The target is a fibronectin type III domain-containing protein from Actinomadura.

Target sequence: MAVTTDTGKPESIAKPNVEKPDGTSGTVEVTWTQTWDRDNRNLTYEVILDAETVVHSVEAGSRFWDLRTMTYTDTGLAPGTVHTYSIRAVDPFGNGNWSAQSDPVSG

Starting nanobody, numbered sequentially along the chain: QVQLVESGGSLVQPGGSLRLSCAASGRTSEIEVTGWFRQAPGKEREFVAAIHLRRDETNYADSAKGRFTLSRDNTKNTVYLQMNSLKPDDTAVYYCAARLKYYGRGEGSPLQYWGQGTQVTVSS

Structure prediction before any mutation:
């Protein structure tokens, strides 16, 4: 019987929440919840615009009982253009797990 | 909805043992993490121990390692904290807390449900 198929990559990570802050133009606030990794406390989170462009990268530690909310504000988008965001959580060895795309948002 | 009820707290002599229970009811099949926390008078609540019910991973505060042990009974939806070699410094109200499975949303995952607490007093 298989005991586990965890091979050291981060656990699954939910799609980020996205919203345009009131009174802004070309700006999207991207919010996501940390995931965890049995083998690695510190993970790198890449914020990915339109499934193509890493617009932000940040490292943070987590424990499975203390998963926190993280936020990034993306700026400089062409006003009124529609975008999606995703998050990739990456361990120090390059193993990653990808979120689904966010709901669309207009900058 | 999930409800958590702690039990097993009592007065005990130094060096004694207690077993605390955290019984869950409601949507118990969705619970993923159960943790124990404690708060002594005039102090902030502190982490004691936690178990990830799907991965069988446990974590203990330094003050608990070697003395306290988590276990569970899935048929009763109950998590236990076995506390051995108790010291006066362990005197506190002990709370259990739980978090449900992640369901693919980008919201935070705090411990959402808390019990009312059970008093542990270690005194001669």
């Amino acid at each position: 019987m298989a005991v586990t198929t965890d091979t050291g990559k981060p656990e699954s990570i939910a799609k980020p929440n996205v919203e345009k802050p009131d009174g802004t133009s070309g700006t999207v606030e991207v919010t996501w919840t940390q995931t965890w990794d049995r083998d690695n406390r510190n993970l790198t989170y890449e914020v990915i615009l339109d499934a193509e462009t890493v617009v932000h990268s940040v490292e943070a530690g987590s424990r499975f009982w203390d998963l926190r909310t993280m936020t990034y504000t993306d700026t400089g988008l062409a006003p009124g253009t529609v975008h999606t965001y995703s998050i990739r959580a990456v361990d120090p060895f390059g193993n990653g797990n990808w979120s689904a795309q966010s709901d669309p948002v207009s900058g | 909805q999930v409800q958590l009820v702690e039990s097993g707290g009592s007065l005990v002599q130094p060096g004694g043992s207690l077993r605390l229970s955290c019984a869950a009811s409601g949507r118990t099949s969705e619970i993923e993490v159960t943790g124990w926390f404690r708060q002594a008078p005039g102090k902030e609540r502190e982490f004691v121990a936690a178990i990830h019910l799907r991965r069988d991973e446990t974590n203990y505060a330094d003050s608990a390692k070697g003395r306290f042990t988590l276990s569970r009974d899935n048929t009763k939806n109950t998590v236990y904290l076995q506390m051995n070699s108790l010291k006066p410094d362990d005197t506190a109200v002990y709370y259990c807390a739980a978090r449900l499975k992640y369901y693919g949303r980008g919201e935070g995952s705090p411990l959402q449900y808390w019990g009312q607490g059970t008093q542990v007093t270690v005194s001669s």

All structures and binding effects described here are computed predictions, not measurements.

## Mutant 1

The first mutant pairs R99E with L111Y, and predicted binding worsens. In the parent, the starting nanobody, both residues lie in CDR3, the third binding loop. R99 hydrogen-bonds to the backbone of target F64, while L111 grazes target W65. Glutamate cannot donate that bond, a plausible cost, but the mutant has no reliable docked structure to confirm it.

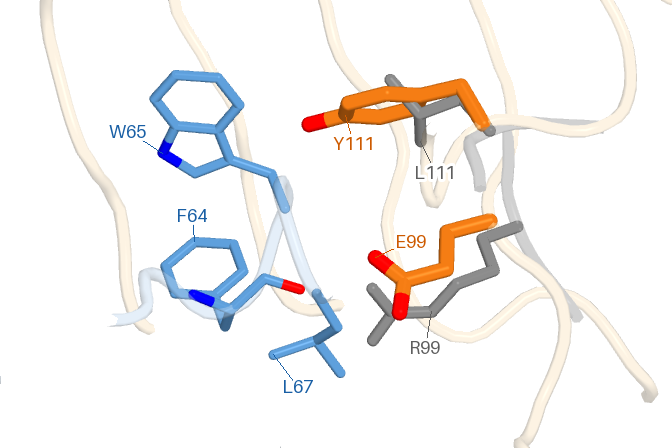
R99E and L111Y overlaid on the parent's pose near F64, W65 and L67, with old side chains gray, new ones orange and target residues blue. Dashes in these pictures mark polar contacts in a single prediction; the text counts only contacts that most of the models share.

## Mutant 2

Judged against the parent, R55D with Y102S and R105P gives much weaker predicted binding. R55, in CDR2, forms a salt bridge with target E11 and rests against target W36. In CDR3, Y102 contacts target A14 and R105 brushes target K15. Aspartate could turn the attraction to E11 into repulsion, though the mutant cannot be placed with confidence.

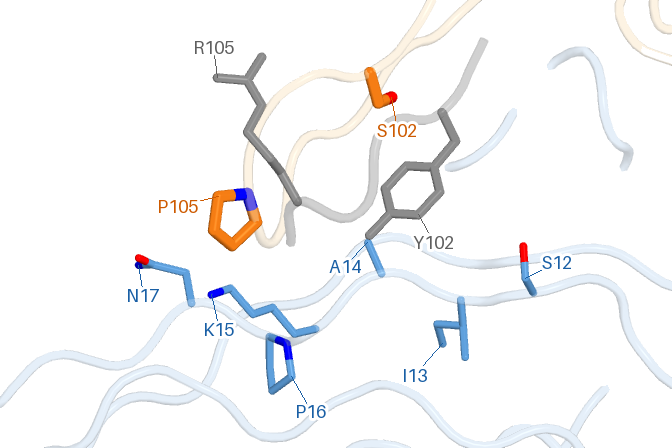
R105P and Y102S near target residues S12 through N17.

## Mutant 3

When R105P and S109Q are introduced, the modelled complex is tighter. Proline packs against target K15 and N17, where arginine hardly made contact. It may help by stiffening CDR3 and removing a positive charge near lysine. Q109 touches target L67 less than serine did, so the contacts point toward proline, without isolating it. This mutant becomes the parent.

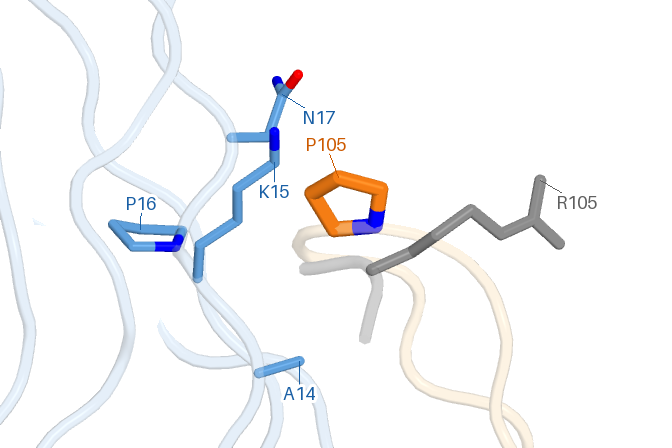
R105P beside target A14, K15, P16 and N17.

## Mutant 4

Next come N59K, Y102D and E107Y, and predicted binding falls sharply. In the current parent, N59 of CDR2 lies against target F64 and W65 and hydrogen-bonds to the latter. Y102 and the backbone of E107 both hydrogen-bond to target T33. A charged lysine may suit the aromatic pair poorly, but no dependable pose emerges to distinguish the mutations.

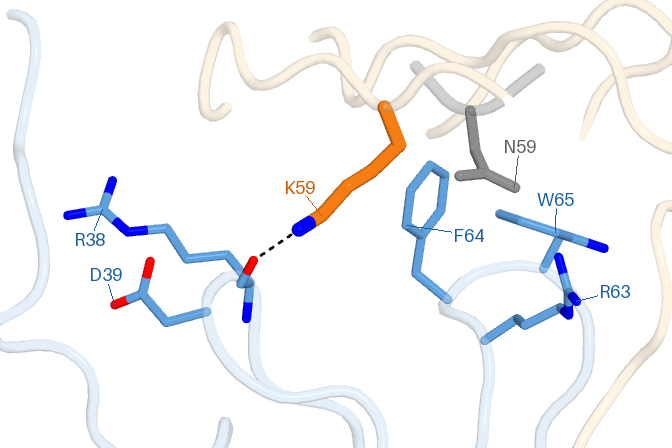
N59K near target R38, D39, R63, F64 and W65.

## Mutant 5

Relative to the parent, H52L with Y102S greatly reduces predicted binding. H52, in CDR2, packs against target W36 and F64. Leucine keeps a greasy surface but lacks the flat ring that probably suits those neighbors, while serine is too short to replace tyrosine's contacts. Either could contribute, and the mutant's position is unresolved.

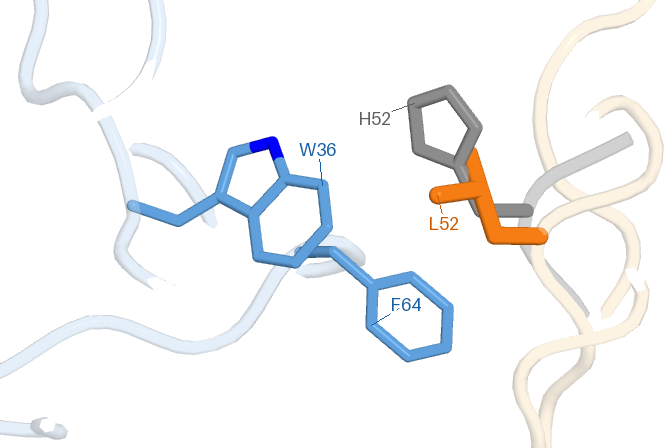
H52L beside target W36 and F64.

## Mutant 6

With I51M, H52F and E57L in CDR2, the complex is predicted to be far weaker. I51 only skims target F64, but E57 contacts target W36 and makes a salt bridge with target R38, which leucine cannot do. Phenylalanine keeps a ring at 52, though a larger, nonpolar one. With no convincing pose, it is unclear whether fit or charge matters more.

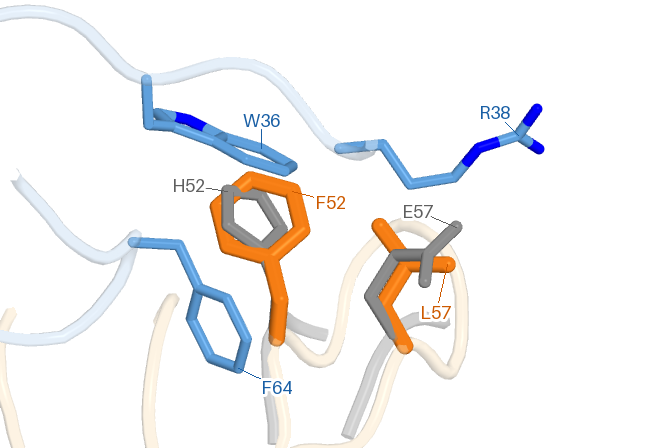
E57L and H52F near target W36, R38 and F64.

## Mutant 7

This mutant combines T58H, N59Y and Y102S, and computed binding drops steeply. T58 has only slight contact with target F64. Tyrosine at 59 may be too bulky for asparagine's place against F64 and W65, and Y102's bond to target T33 is again at stake. The mutant does not dock reliably, so both explanations remain tentative.

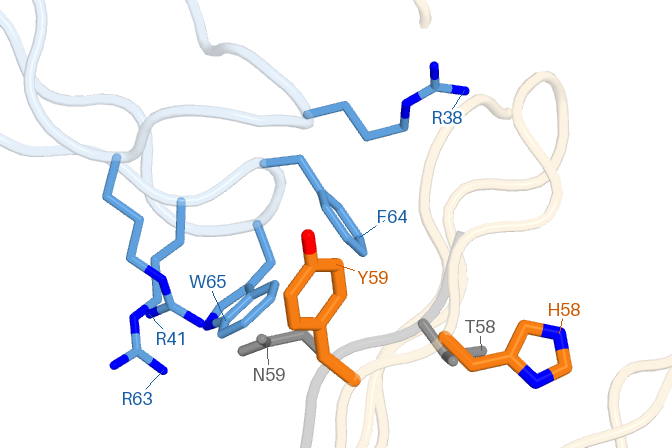
N59Y and T58H near target R38, R41, R63, F64 and W65.

## Mutant 8

Compared with the parent, R55E with E57F and G106L leaves predicted binding about the same. E55 sits close to the like-charged target E11, but keeps its contact with target W36 and takes over the salt bridge to target R38. F57 packs against W36, R38 and F64. In CDR3, L106 merely grazes target T33, and P105 loses its packing on target K15. Gains and losses appear to cancel, and the parent stays.

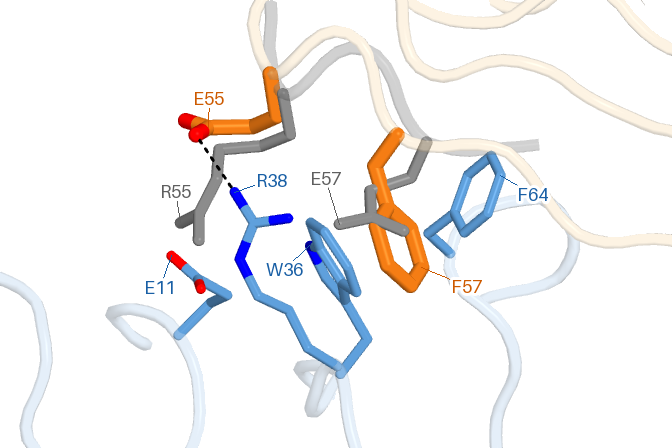
E57F and R55E among target E11, W36, R38 and F64.

## Mutant 9

When T58F, G106I and G108D are introduced, the predicted complex is tighter. Isoleucine packs against the target's strand residues N17, T31 and W32, which glycine only brushed. G108 bonded to target T69 through its own backbone; D108 hydrogen-bonds to both the backbone and side chain of T69 and lies against target R68, a suitable neighbor for an acid.

F58 remains peripheral, and P105 loses its packing on K15 and N17. Filling the two glycine positions seems to outweigh that loss, and all three mutations enter the new parent.

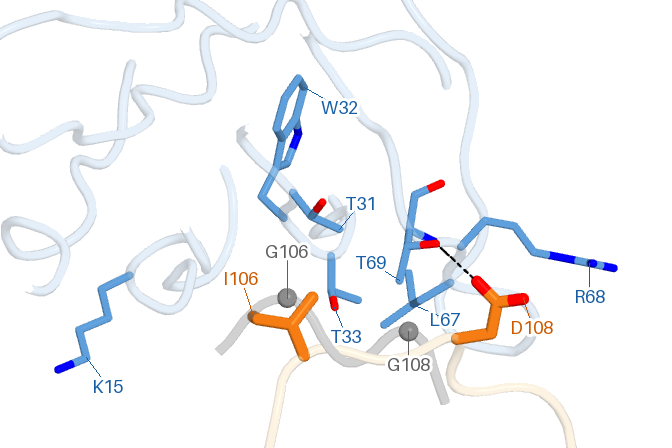
G106I and G108D near target K15, T31, W32, T33, L67, R68 and T69.

## Mutant 10

Here the mutations are R55N and R99H, and predicted binding worsens greatly. Asparagine cannot form R55's salt bridge with target E11, and histidine may not reach the backbone of target F64. No trustworthy pose is found, so losing arginine's charge and reach is only a likely explanation.

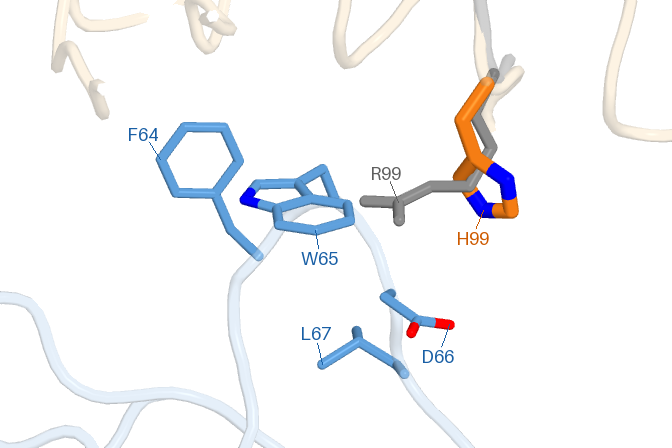
R99H overlaid on the parent's pose near target F64, W65, D66 and L67.

## Mutant 11

Judged against the parent, I51L with N59Q and I106S diminishes predicted binding. L51 stays marginal, and Q59 keeps the hydrogen bond to target W65 but no longer packs against it. S106 hydrogen-bonds with target N17, T31 and T33, yet retains packing only on T31. These bonds, and new packing by E57 and Q109, apparently fail to repay the lost surface, perhaps because polar groups must shed water to pair up.

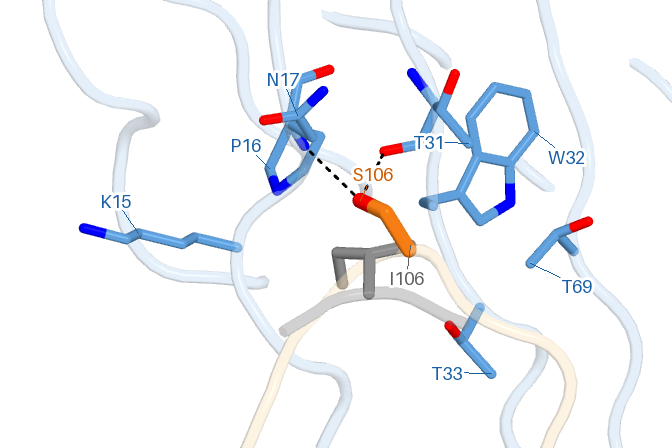
I106S near target K15, N17, T31, W32, T33 and T69.

## Mutant 12

With V33A, R55Q and I106T, the modelled complex is much weaker. The nanobody's V33, in CDR1, packs against target F64 and W65, and alanine could leave a gap there. Glutamine removes the charge facing target E11, while threonine offers the strands less nonpolar surface than isoleucine. All are plausible costs, but the mutant's placement is uncertain.

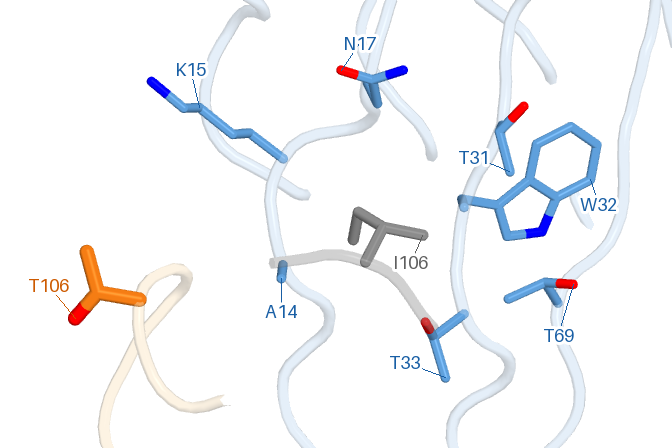
I106T overlaid on the parent's pose near target N17, T31, W32 and T33.

## Mutant 13

This mutant carries E57Y, Y102S and P110I, and predicted binding improves. Y57 gives up the salt bridge to target R38 but packs against W36, R38 and F64 and hydrogen-bonds to the R38 backbone. An aromatic ring suits both aromatic neighbors and arginine's flat charged group. I110 packs against target R68, whereas proline only grazed W65 and L67.

Q109 also settles against L67, although framework residue F37 loses its packing on W65 and N59 its hydrogen bond. Position 102 has no stable contact before or after, which may explain why serine is now tolerated. All three mutations are carried forward.

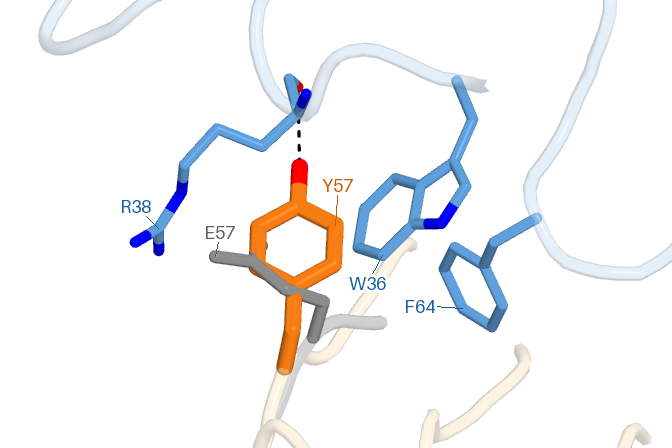
E57Y beside target W36, R38 and F64.

## Mutant 14

Relative to the parent, H52L with R55D confers far poorer predicted binding. Both residues contact target W36, and the mutations remove the ring beside target F64 and the positive charge facing target E11. No reliable pose results. Each mutation has appeared in an earlier steep decline, but neither has been tested alone.

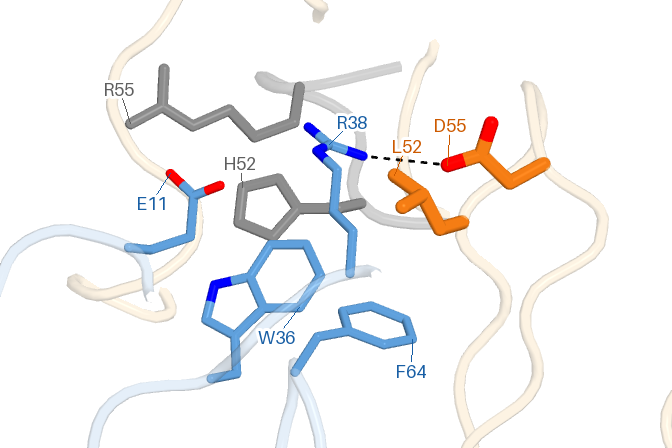
H52L and R55D near target E11, W36, R38 and F64.

## Mutant 15

When R55V, D108E and Q109E are introduced, the predicted complex is much weaker. V55 still touches target W36 but loses the salt bridge to target E11. E108 gains a salt bridge with target R68 while giving up the hydrogen bonds to target T69. E109 keeps glutamine's contacts, including a backbone-to-backbone bond with target L67. The new charge pair appears a poor exchange for the lost interactions.

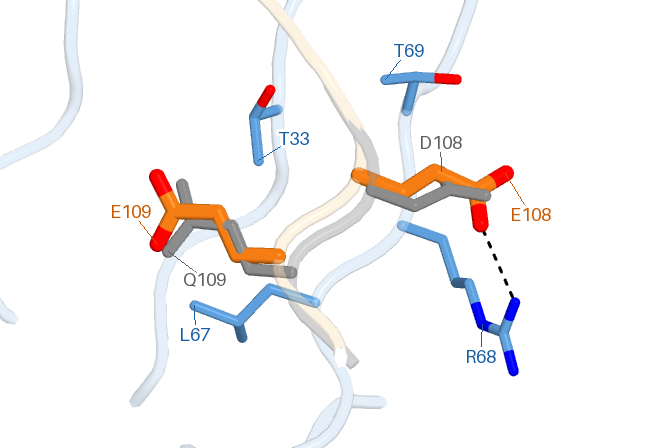
Q109E and D108E near target T33, L67, R68 and T69.

## Mutant 16

The mutations here are A50S and I106L, and computed binding declines sharply. A50, in CDR2, packs against target F64 and W65, where a hydroxyl might find no partner. Leucine branches differently from isoleucine and may fit the strands less well, as its scant contact in mutant 8 suggests. Without a credible pose, the two effects cannot be separated.

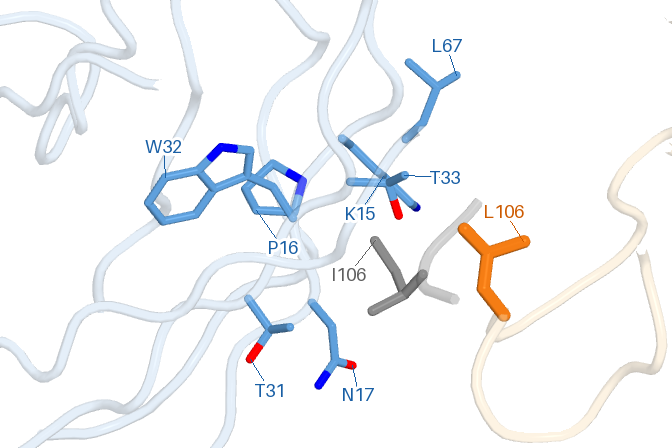
I106L overlaid on the parent's pose near target N17, T31, W32 and T33.

## What the target asks of a binder

Mutant 13 is the best design overall, with a confidently modelled interface and far better predicted binding than the start. It carries E57Y, T58F, Y102S, R105P, G106I, G108D, S109Q and P110I.

Final sequence: QVQLVESGGSLVQPGGSLRLSCAASGRTSEIEVTGWFRQAPGKEREFVAAIHLRRDYFNYADSAKGRFTLSRDNTKNTVYLQMNSLKPDDTAVYYCAARLKSYGPIEDQILQYWGQGTQVTVSS

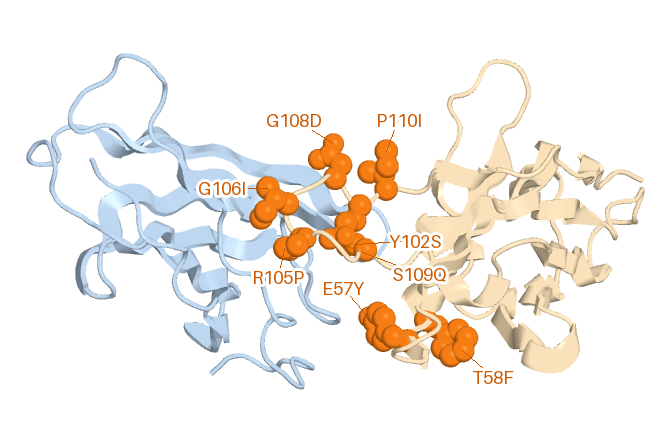
The final complex, with the target pale blue, the nanobody pale orange and side chains that differ from the start as orange spheres.

The predictions favor close packing around the target's aromatic loop residues W36, F64 and W65. The nanobody supplies small nonpolar V33 and A50, compact polar H52 and N59, and hydrophobic F47 and L111. Position 57 suits an aromatic ring, with tyrosine also bonding to the backbone of target R38. Arginines at 55 and 99 reach target E11 and the F64 backbone.

Along the target's strands, the predictions favor isoleucine at 106 against N17, T31 and W32, aspartate at 108 bonding to T69, and isoleucine at 110 against R68. The backbones of nanobody residues 107 and 109 bond to target T33 and L67.

They disfavor designs that replace H52, N59 or R99, disturb V33 or A50, shrink I106 or lengthen D108. Replacing R55 is tolerated only in the mutant where glutamate finds target R38 alongside F57. Because every mutant changes several residues, these preferences are inferences from combinations.